# Reading a nanobody interface on a DUF2288 family protein

A histidine on one of the target's helices is the landmark of this site, an aromatic, hydrogen-bonding side chain among leucines and valines. The target is a DUF2288 family protein from Gammaproteobacteria, possibly a single domain of it, and the binder is a nanobody. Every structure and outcome here reflects a prediction model's view of the interface rather than a laboratory measurement.

Target sequence: MTDDLSQLIAEEKAKILAQTALIDWPALEKFYAQGKIILVDQSVNLVDVAYHLTLNNDDVIEQLISAELLTREFNPQAKRWHETQQQVWCVVIKPWVLVQATKD

Starting binder: EVQLQESGGGLVQAGGSLRLSCAASGSIFGIDLMGWYRQAPGKQREVVAVIFSSGSAGYVDSVKGRFTISRDNAKNTVYLQMNSLKPEDTAVYYCNVNYAYPDYPGEWGKGTLVTVSS

Here is the predicted structure of the unmutated complex.
Amino acid sequence: MTDDLSQLIAEEKAKILAQTALIDWPALEKFYAQGKIILVDQSVNLVDVAYHLTLNNDDVIEQLISAELLTREFNPQAKRWHETQQQVWCVVIKPWVLVQATKD
Amino acid sequence: EVQLQESGGGLVQAGGSLRLSCAASGSIFGIDLMGWYRQAPGKQREVVAVIFSSGSAGYVDSVKGRFTISRDNAKNTVYLQMNSLKPEDTAVYYCNVNYAYPDYPGEWGKGTLVTVSS
């Protein structure tokens, strides 16, 4: 039982990883304007965050926002990414688009 | 049922250090996100730090650089090393765990009191 659950979790995270892509920020700007983008802090694993979004546990997401690991309004960063034509890591967990800055 | 036991609280002078521990026992399978929260008198409970089983961790700005969260997955224990403590860190500190299951509520510990005197 526990091995089956661990395998299911690993399989779901692998699917998320396989859907994660490096995308030019300008291609995502309309989703940011629509309020659909979630910025994930570089200190945490994007796939871990995305997986918890698939679980529909609102309390966990609220905890991550409160810990400043997730941000929905980041106008200064978005402006900088526009100016630099920044590439970002991106994965879609409907209705959200998760993005994370690349490591320098 | 999971049982969460916090320890390590107490009275400490400003500038001092404490290390909190929280051991999870019982229904521990599926625990993924662990964290520390605090509630000061007259305030709402707030996040302090969280850590995933992968080791990825996050902190509220007010504790960055002073507090370090860590975990021992084999012992299902989460730690909070608190350095450079300030009077405004005075609160009851709670351990929290969240599961990697859909629509499944997390669990809270009973709390341990930290008092930082000036």

Numbering runs sequentially along each chain, not by an antibody scheme. In the starting model, that histidine, target His52, meets binder Asp32 in CDR1 and Phe52 in CDR2. CDR3 runs past target Leu55 and Asn57, while the framework reaches target Gln63 and Glu68. Each variant makes replacements in the best binder so far, called the incumbent.

## 1. Ser56Gly

Judged against the incumbent, the Ser56Gly variant's predicted hold on the target is firmer. In CDR2, serine rests against target Val44 and hydrogen-bonds to the backbone of target Asn45, whereas glycine only grazes target Ser43 and Val44. The gains lie elsewhere: binder Leu33 meets target Leu64, binder Phe52 reaches target Val49, and binder Tyr59 forms a backbone hydrogen bond with target Ala67. Removing the side chain may let the loop settle closer. Gly56 is carried forward.

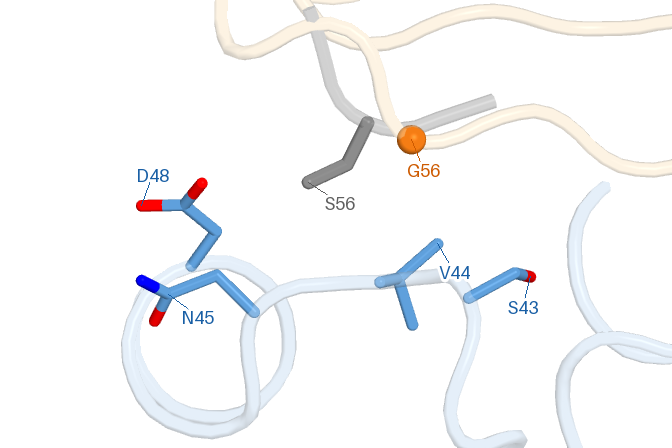
Ser56Gly beside target Ser43, Val44, Asn45 and Asp48, with the old side chain in gray, the new residue in orange and the target's residues in blue. Each close-up shows one of several predicted models, with close polar atoms joined by dashes; only those that persist from model to model count as bonds in the text.

## 2. Tyr59Gln

For the binder carrying Tyr59Gln, the modelled association is disfavored relative to the incumbent. This CDR2 position keeps its bond to target Ala67, which uses only backbone atoms, but binder Lys64 loses contact with target Glu68. The aromatic ring may brace this stretch of the binder better than flexible glutamine does. Tyrosine stays.

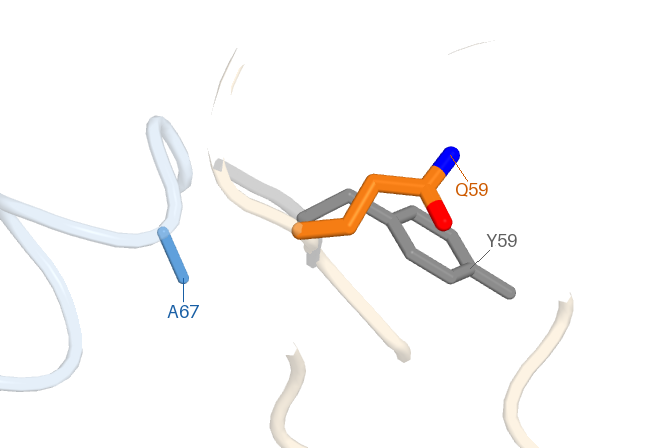
Tyr59Gln beside target Ala67.

## 3. Asp32Thr + Asn98Arg + Tyr101Ser

The Asp32Thr + Asn98Arg + Tyr101Ser variant's predicted affinity is lower than the incumbent's. Thr32 preserves the hydrogen bond to target His52. In CDR3, Arg98 keeps asparagine's contacts with target Val60 and Gln63 and adds a salt bridge to target Asp59. Ser101, however, gives up tyrosine's packing against target Leu5 and Ile9, and binder Leu33 shifts from target Leu64 to His52. Lost nonpolar contact may outweigh the new charge pair, though no replacement is isolated. None is kept.

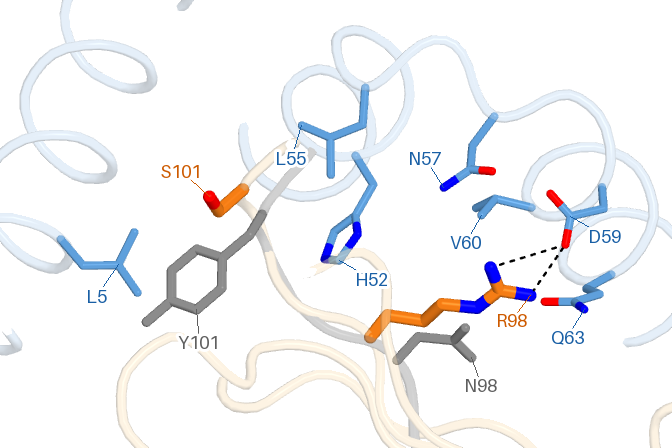
Asn98Arg and Tyr101Ser among target Leu5, Leu55, Asp59, Val60 and Gln63.

## 4. Phe52Pro + Gly56Asn

Our model suggests that Phe52Pro + Gly56Asn severely hinders recognition of the target, and it cannot place the binder reliably. The incumbent's Phe52 lies against target Val44, Asp48, Val49, His52 and Leu64. Proline cannot cover that surface and constrains the backbone, while asparagine adds bulk at position 56. Either CDR2 change could be responsible, and both are discarded.

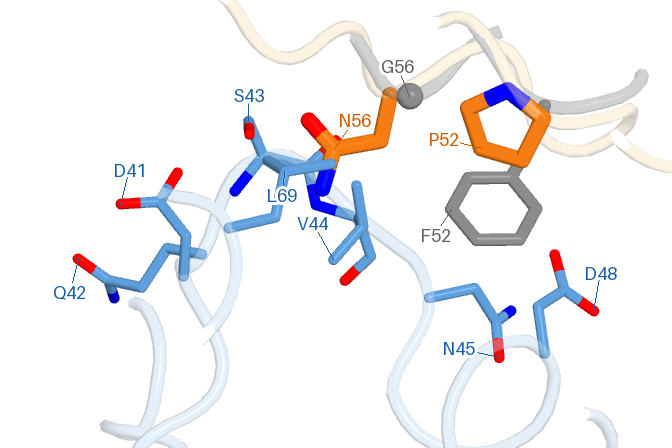
Phe52Pro + Gly56Asn laid onto the earlier design's pose, near target Ser43, Val44, Asn45 and Asp48.

## 5. Ser54Asn + Gly58Arg + Tyr104Asp

Ser54Asn + Gly58Arg + Tyr104Asp is predicted to render the binder far less potent at binding than the incumbent, with no dependable docked arrangement. Beforehand, Ser54 hydrogen-bonds to target Asp48, Gly58 brushes target Ala67 and Leu69, and Tyr104 in CDR3 has no persistent partner. A long arginine may not fit where glycine lies near the target, but that is only one possible cause. The incumbent stands.

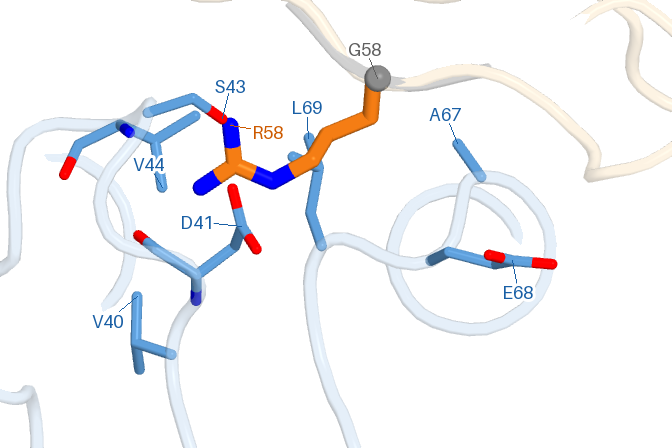
Gly58Arg with the variant laid onto the earlier design's pose, near target Val44, Ala67, Glu68 and Leu69.

## 6. Gly56Leu

The Gly56Leu variant's computed binding falls far short of the incumbent's. No trustworthy pose emerges, and here a single replacement is responsible. Although target Val44 offers a nonpolar neighbor, the loop probably needs the room or backbone freedom that glycine provides. Gly56 remains.

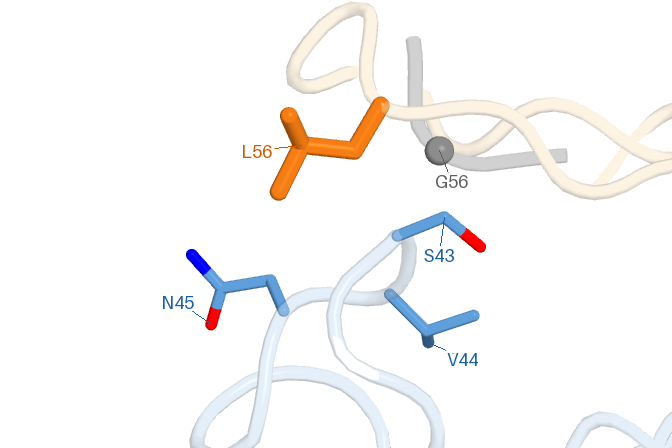
Gly56Leu near target Ser43, Val44 and Asn45.

## 7. Ala100Leu

Compared with the incumbent, the Ala100Leu variant has a firmer predicted hold. Alanine in CDR3 contributes a backbone hydrogen bond to target Tyr51. Leucine retains it and also nestles against target Ile9, Tyr51 and His52, plausibly filling space that a methyl group leaves empty. Binder Val50 gains contact with target Gln63, while binder Phe52 and Ser54 let go of target Asp48, and binder Ala57 loses its backbone bond to target Ser43. Leu100 joins the incumbent.

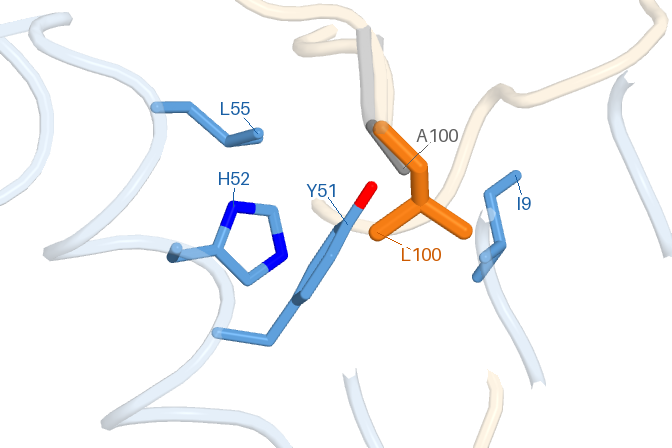
Ala100Leu among target Ile9, Tyr51, His52 and Leu55.

## 8. Leu33Asp

With Leu33Asp, the modelled association is strongly disfavored relative to the incumbent, and the binder's position becomes uncertain. This CDR1 leucine normally sits against target Leu64. Aspartate is similar in size but charged, and stripping water from a carboxylate beside a hydrocarbon side chain is costly, which probably explains the result. Leucine stays.

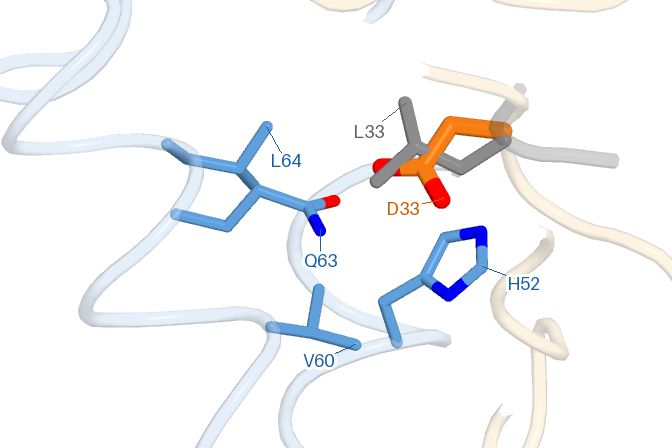
Leu33Asp laid onto the earlier design's pose, near target His52, Val60, Gln63 and Leu64.

## 9. Gly56Ser + Ala57Thr

The Gly56Ser + Ala57Thr variant's expected affinity is much lower than the incumbent's, and no convincing complex is found. The original CDR2 residues only skim target Ser43, Val44 and Leu69. Serine at 56 is compatible with a pose in the starting binder, so branched Thr57, or the two enlargements together, may crowd this approach. Neither is adopted.

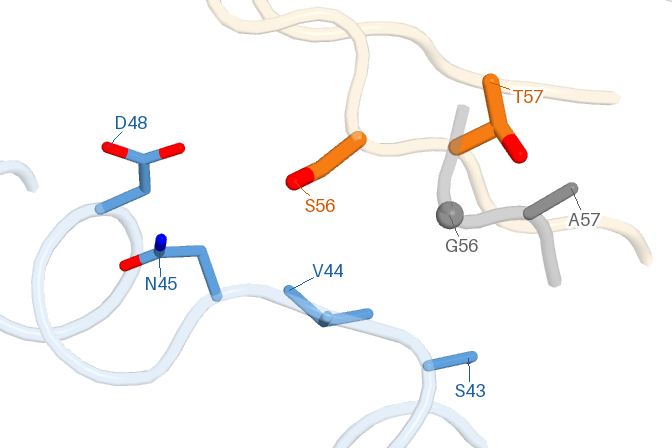
Gly56Ser + Ala57Thr near target Ser43, Val44, Asn45 and Asp48.

## 10. Ile28Thr + Pro102Arg

The prediction is that Ile28Thr + Pro102Arg enhances recognition over the incumbent. Position 28 in CDR1 has no lasting target contact with either side chain. In CDR3, arginine preserves proline's packing on target Leu55 and adds a hydrogen bond to the backbone of target Thr54, as suits a long hydrocarbon stem with a polar tip. That bond is the visible gain, although Thr28 could help indirectly. Both are carried forward.

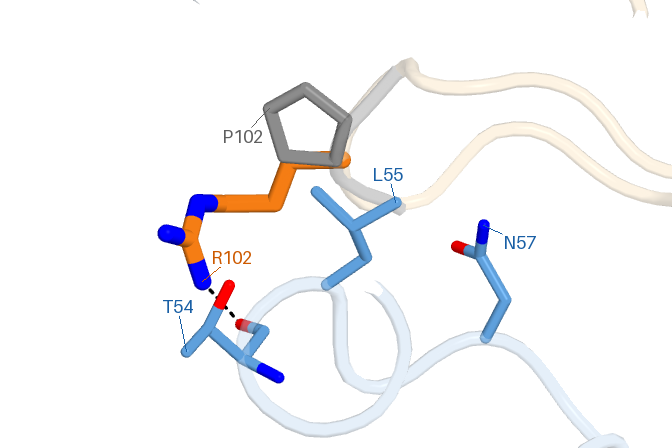
Pro102Arg beside target Thr54, Leu55 and Asn57.

## 11. Leu100Ala

Leu100Ala is expected to make the binder far less potent at binding than the incumbent. The backbone bond to target Tyr51 survives, but side-chain packing against target Ile9, Tyr51 and His52 disappears. Binder Phe52 and Ser54 regain target Asp48, apparently too little compensation. This reversal supports the value of filling the space at position 100, and leucine is retained.

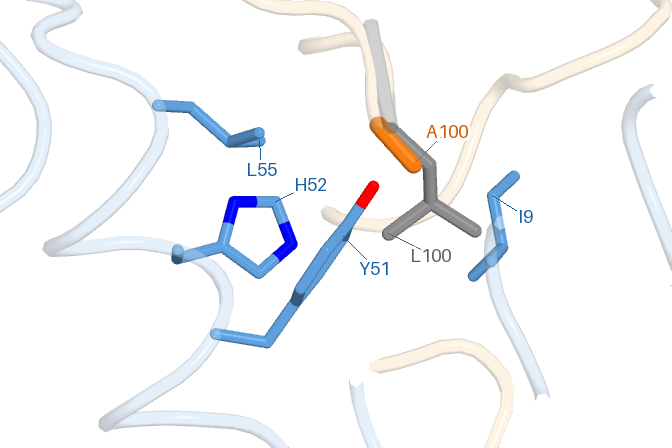
Leu100Ala among target Ile9, Tyr51, His52 and Leu55.

## 12. Gly30Leu + Leu100Ala

In the model, the Gly30Leu + Leu100Ala variant underperforms the incumbent. Leu30 in CDR1 reaches target Leu5, where glycine has no steady contact, while Ala100 again forfeits the packing around target Tyr51. Binder Val50 also loses target Gln63 and Ala67. The setback is smaller than with Leu100Ala alone, so Leu30 may partly compensate. The pair is dropped.

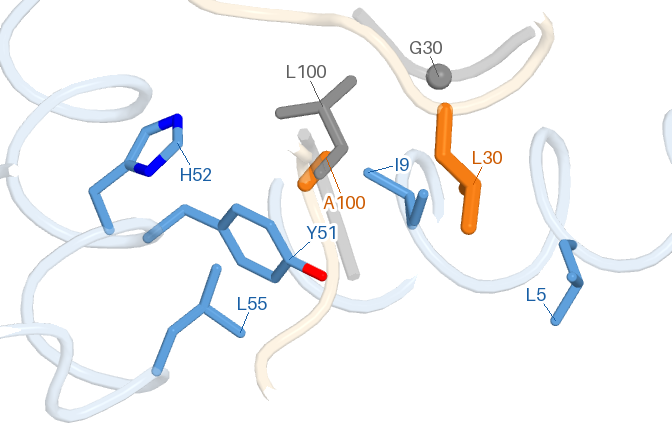
Gly30Leu + Leu100Ala near target Leu5, Ile9, Tyr51, His52 and Leu55.

## 13. Phe29Thr + Ala57Trp

Against the incumbent, the Phe29Thr + Ala57Trp variant's predicted hold is much looser. Phe29 in CDR1 covers target Thr2, Leu5 and Ser6, whereas threonine meets only target Met1. Trp57 makes a backbone hydrogen bond to target Ser43, but its large ring finds no steady packing. Lost coverage of the target's first helix and added bulk in CDR2 are both plausible causes. Neither replacement is kept.

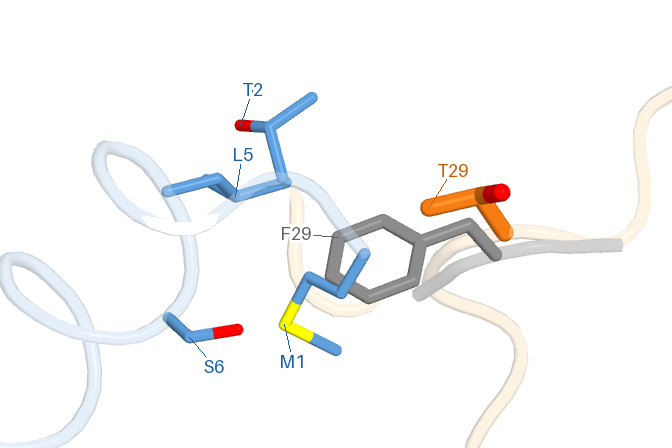
Phe29Thr near target Met1, Thr2, Leu5 and Ser6.

## 14. Gly30Leu

For Gly30Leu alone, the computed association is less favorable than the incumbent's. Leucine now only grazes target Leu5 and Ile9. Binder Asp32 loses its packing on target His52 and sits near the like-charged target Asp48, while binder Val50 and Asn96 lose target Gln63. In this setting, the leucine seems to disturb more than it adds, and it is not adopted.

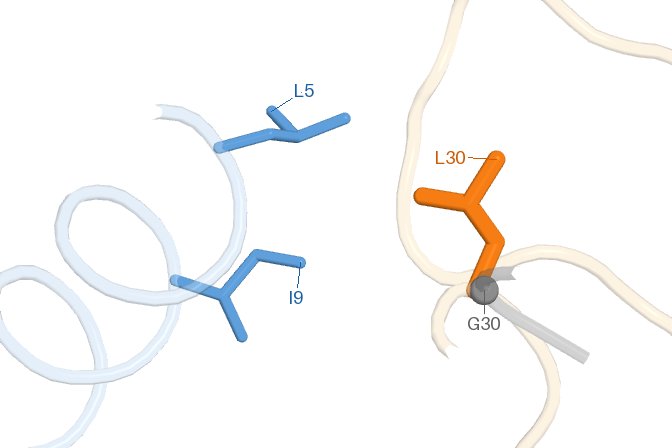
Gly30Leu near target Leu5 and Ile9.

## 15. Gly30Leu + Tyr59Phe + Asn96His

The Gly30Leu + Tyr59Phe + Asn96His variant's predicted affinity is higher than the incumbent's. Leu30 settles against target Leu5, and Phe59 keeps both an aromatic ring and the backbone bond to target Ala67. In CDR3, His96 trades asparagine's hydrogen bond to target Gln63 for glancing contact with target Asp58 and Gln63. Binder Leu100 loses contact with target His52.

These contacts do not fully explain the gain. Since Leu30 alone is unfavorable, one or both companions must matter, but their shares are unknown. All three are carried forward.

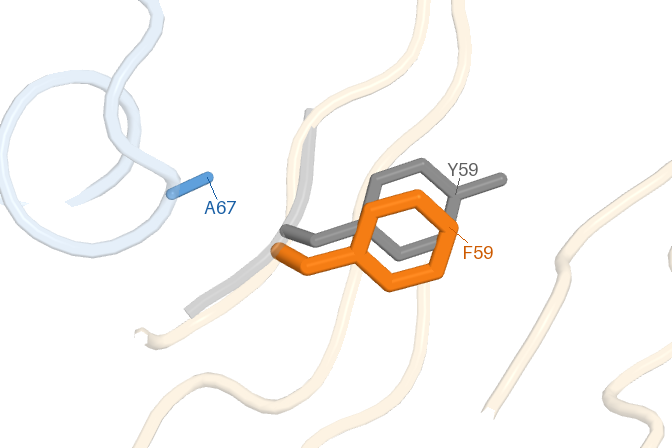
Tyr59Phe beside target Ala67.

## 16. Tyr99Asn

Our model suggests that Tyr99Asn leaves recognition about level with the incumbent. In CDR3, tyrosine bonds to target Asn57 through its backbone. Asparagine also hydrogen-bonds to that residue and rests on target Leu55, while binder Phe52 loses contact with target His52. The changes may offset each other, and the ring at 99 appears dispensable. Without a clear gain, tyrosine stays.

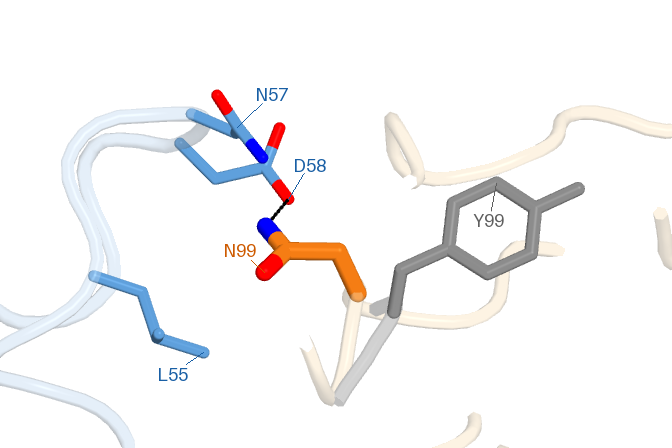
Tyr99Asn near target Leu55, Asn57 and Asp58.

## 17. Arg102Ile

Arg102Ile is predicted to leave the binder less potent at binding than the incumbent. Isoleucine still lies against target Leu55, but its side chain cannot hydrogen-bond to the backbone of target Thr54. Proline lacks that ability too, which suggests that arginine's polar tip adds something beyond packing. Arg102 remains.

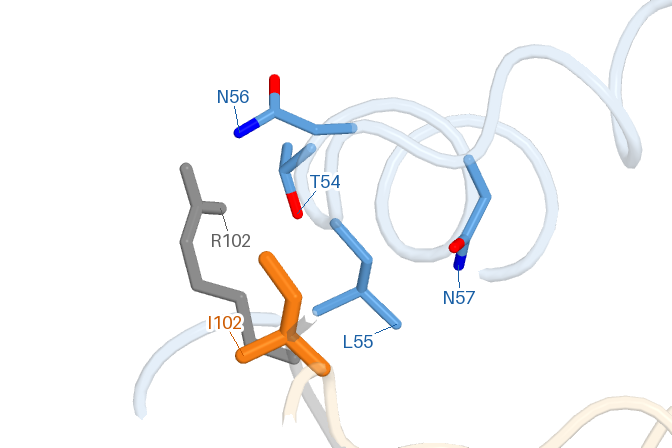
Arg102Ile near target Thr54, Leu55, Asn56 and Asn57.

## What this target wants from a binder

The best design is variant 15, which differs from the start by Ile28Thr + Gly30Leu + Ser56Gly + Tyr59Phe + Asn96His + Ala100Leu + Pro102Arg. Its interface is modelled with confidence, and its predicted binding is far better than the starting binder's.

Final binder: EVQLQESGGGLVQAGGSLRLSCAASGSTFLIDLMGWYRQAPGKQREVVAVIFSSGGAGFVDSVKGRFTISRDNAKNTVYLQMNSLKPEDTAVYYCHVNYLYRDYPGEWGKGTLVTVSS

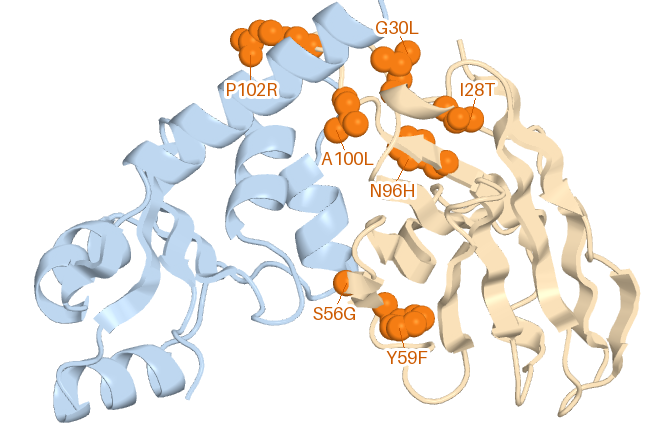
The whole final complex, with the target in pale blue, the binder in pale orange and the side chains that differ from the start as orange spheres.

The predictions favor nonpolar side chains against the target's helices. The clearest cases are binder Leu100 against target Ile9 and Tyr51, and binder Leu33 against target Leu64. Binder Phe52 covers target Val44, His52 and Leu64, while binder Phe29 and Tyr101 cover target Leu5. These aromatics look worth keeping, although each is replaced only alongside other changes.

Around target Thr54 to Asp58, the models favor CDR3 hydrogen bonds, mostly through backbone atoms, with a long donor such as arginine at binder position 102. Position 99 accepts tyrosine or asparagine. In CDR2, they favor glycine at 56, an aromatic ring at 59 and, less certainly, small residues at 57 and 58.

The predictions argue against bulk at binder position 56, a carboxylate at 33 and shrinking 100 to alanine. They also caution against adding Leu30 by itself, since it improves on the incumbent only in the company of Phe59 and His96.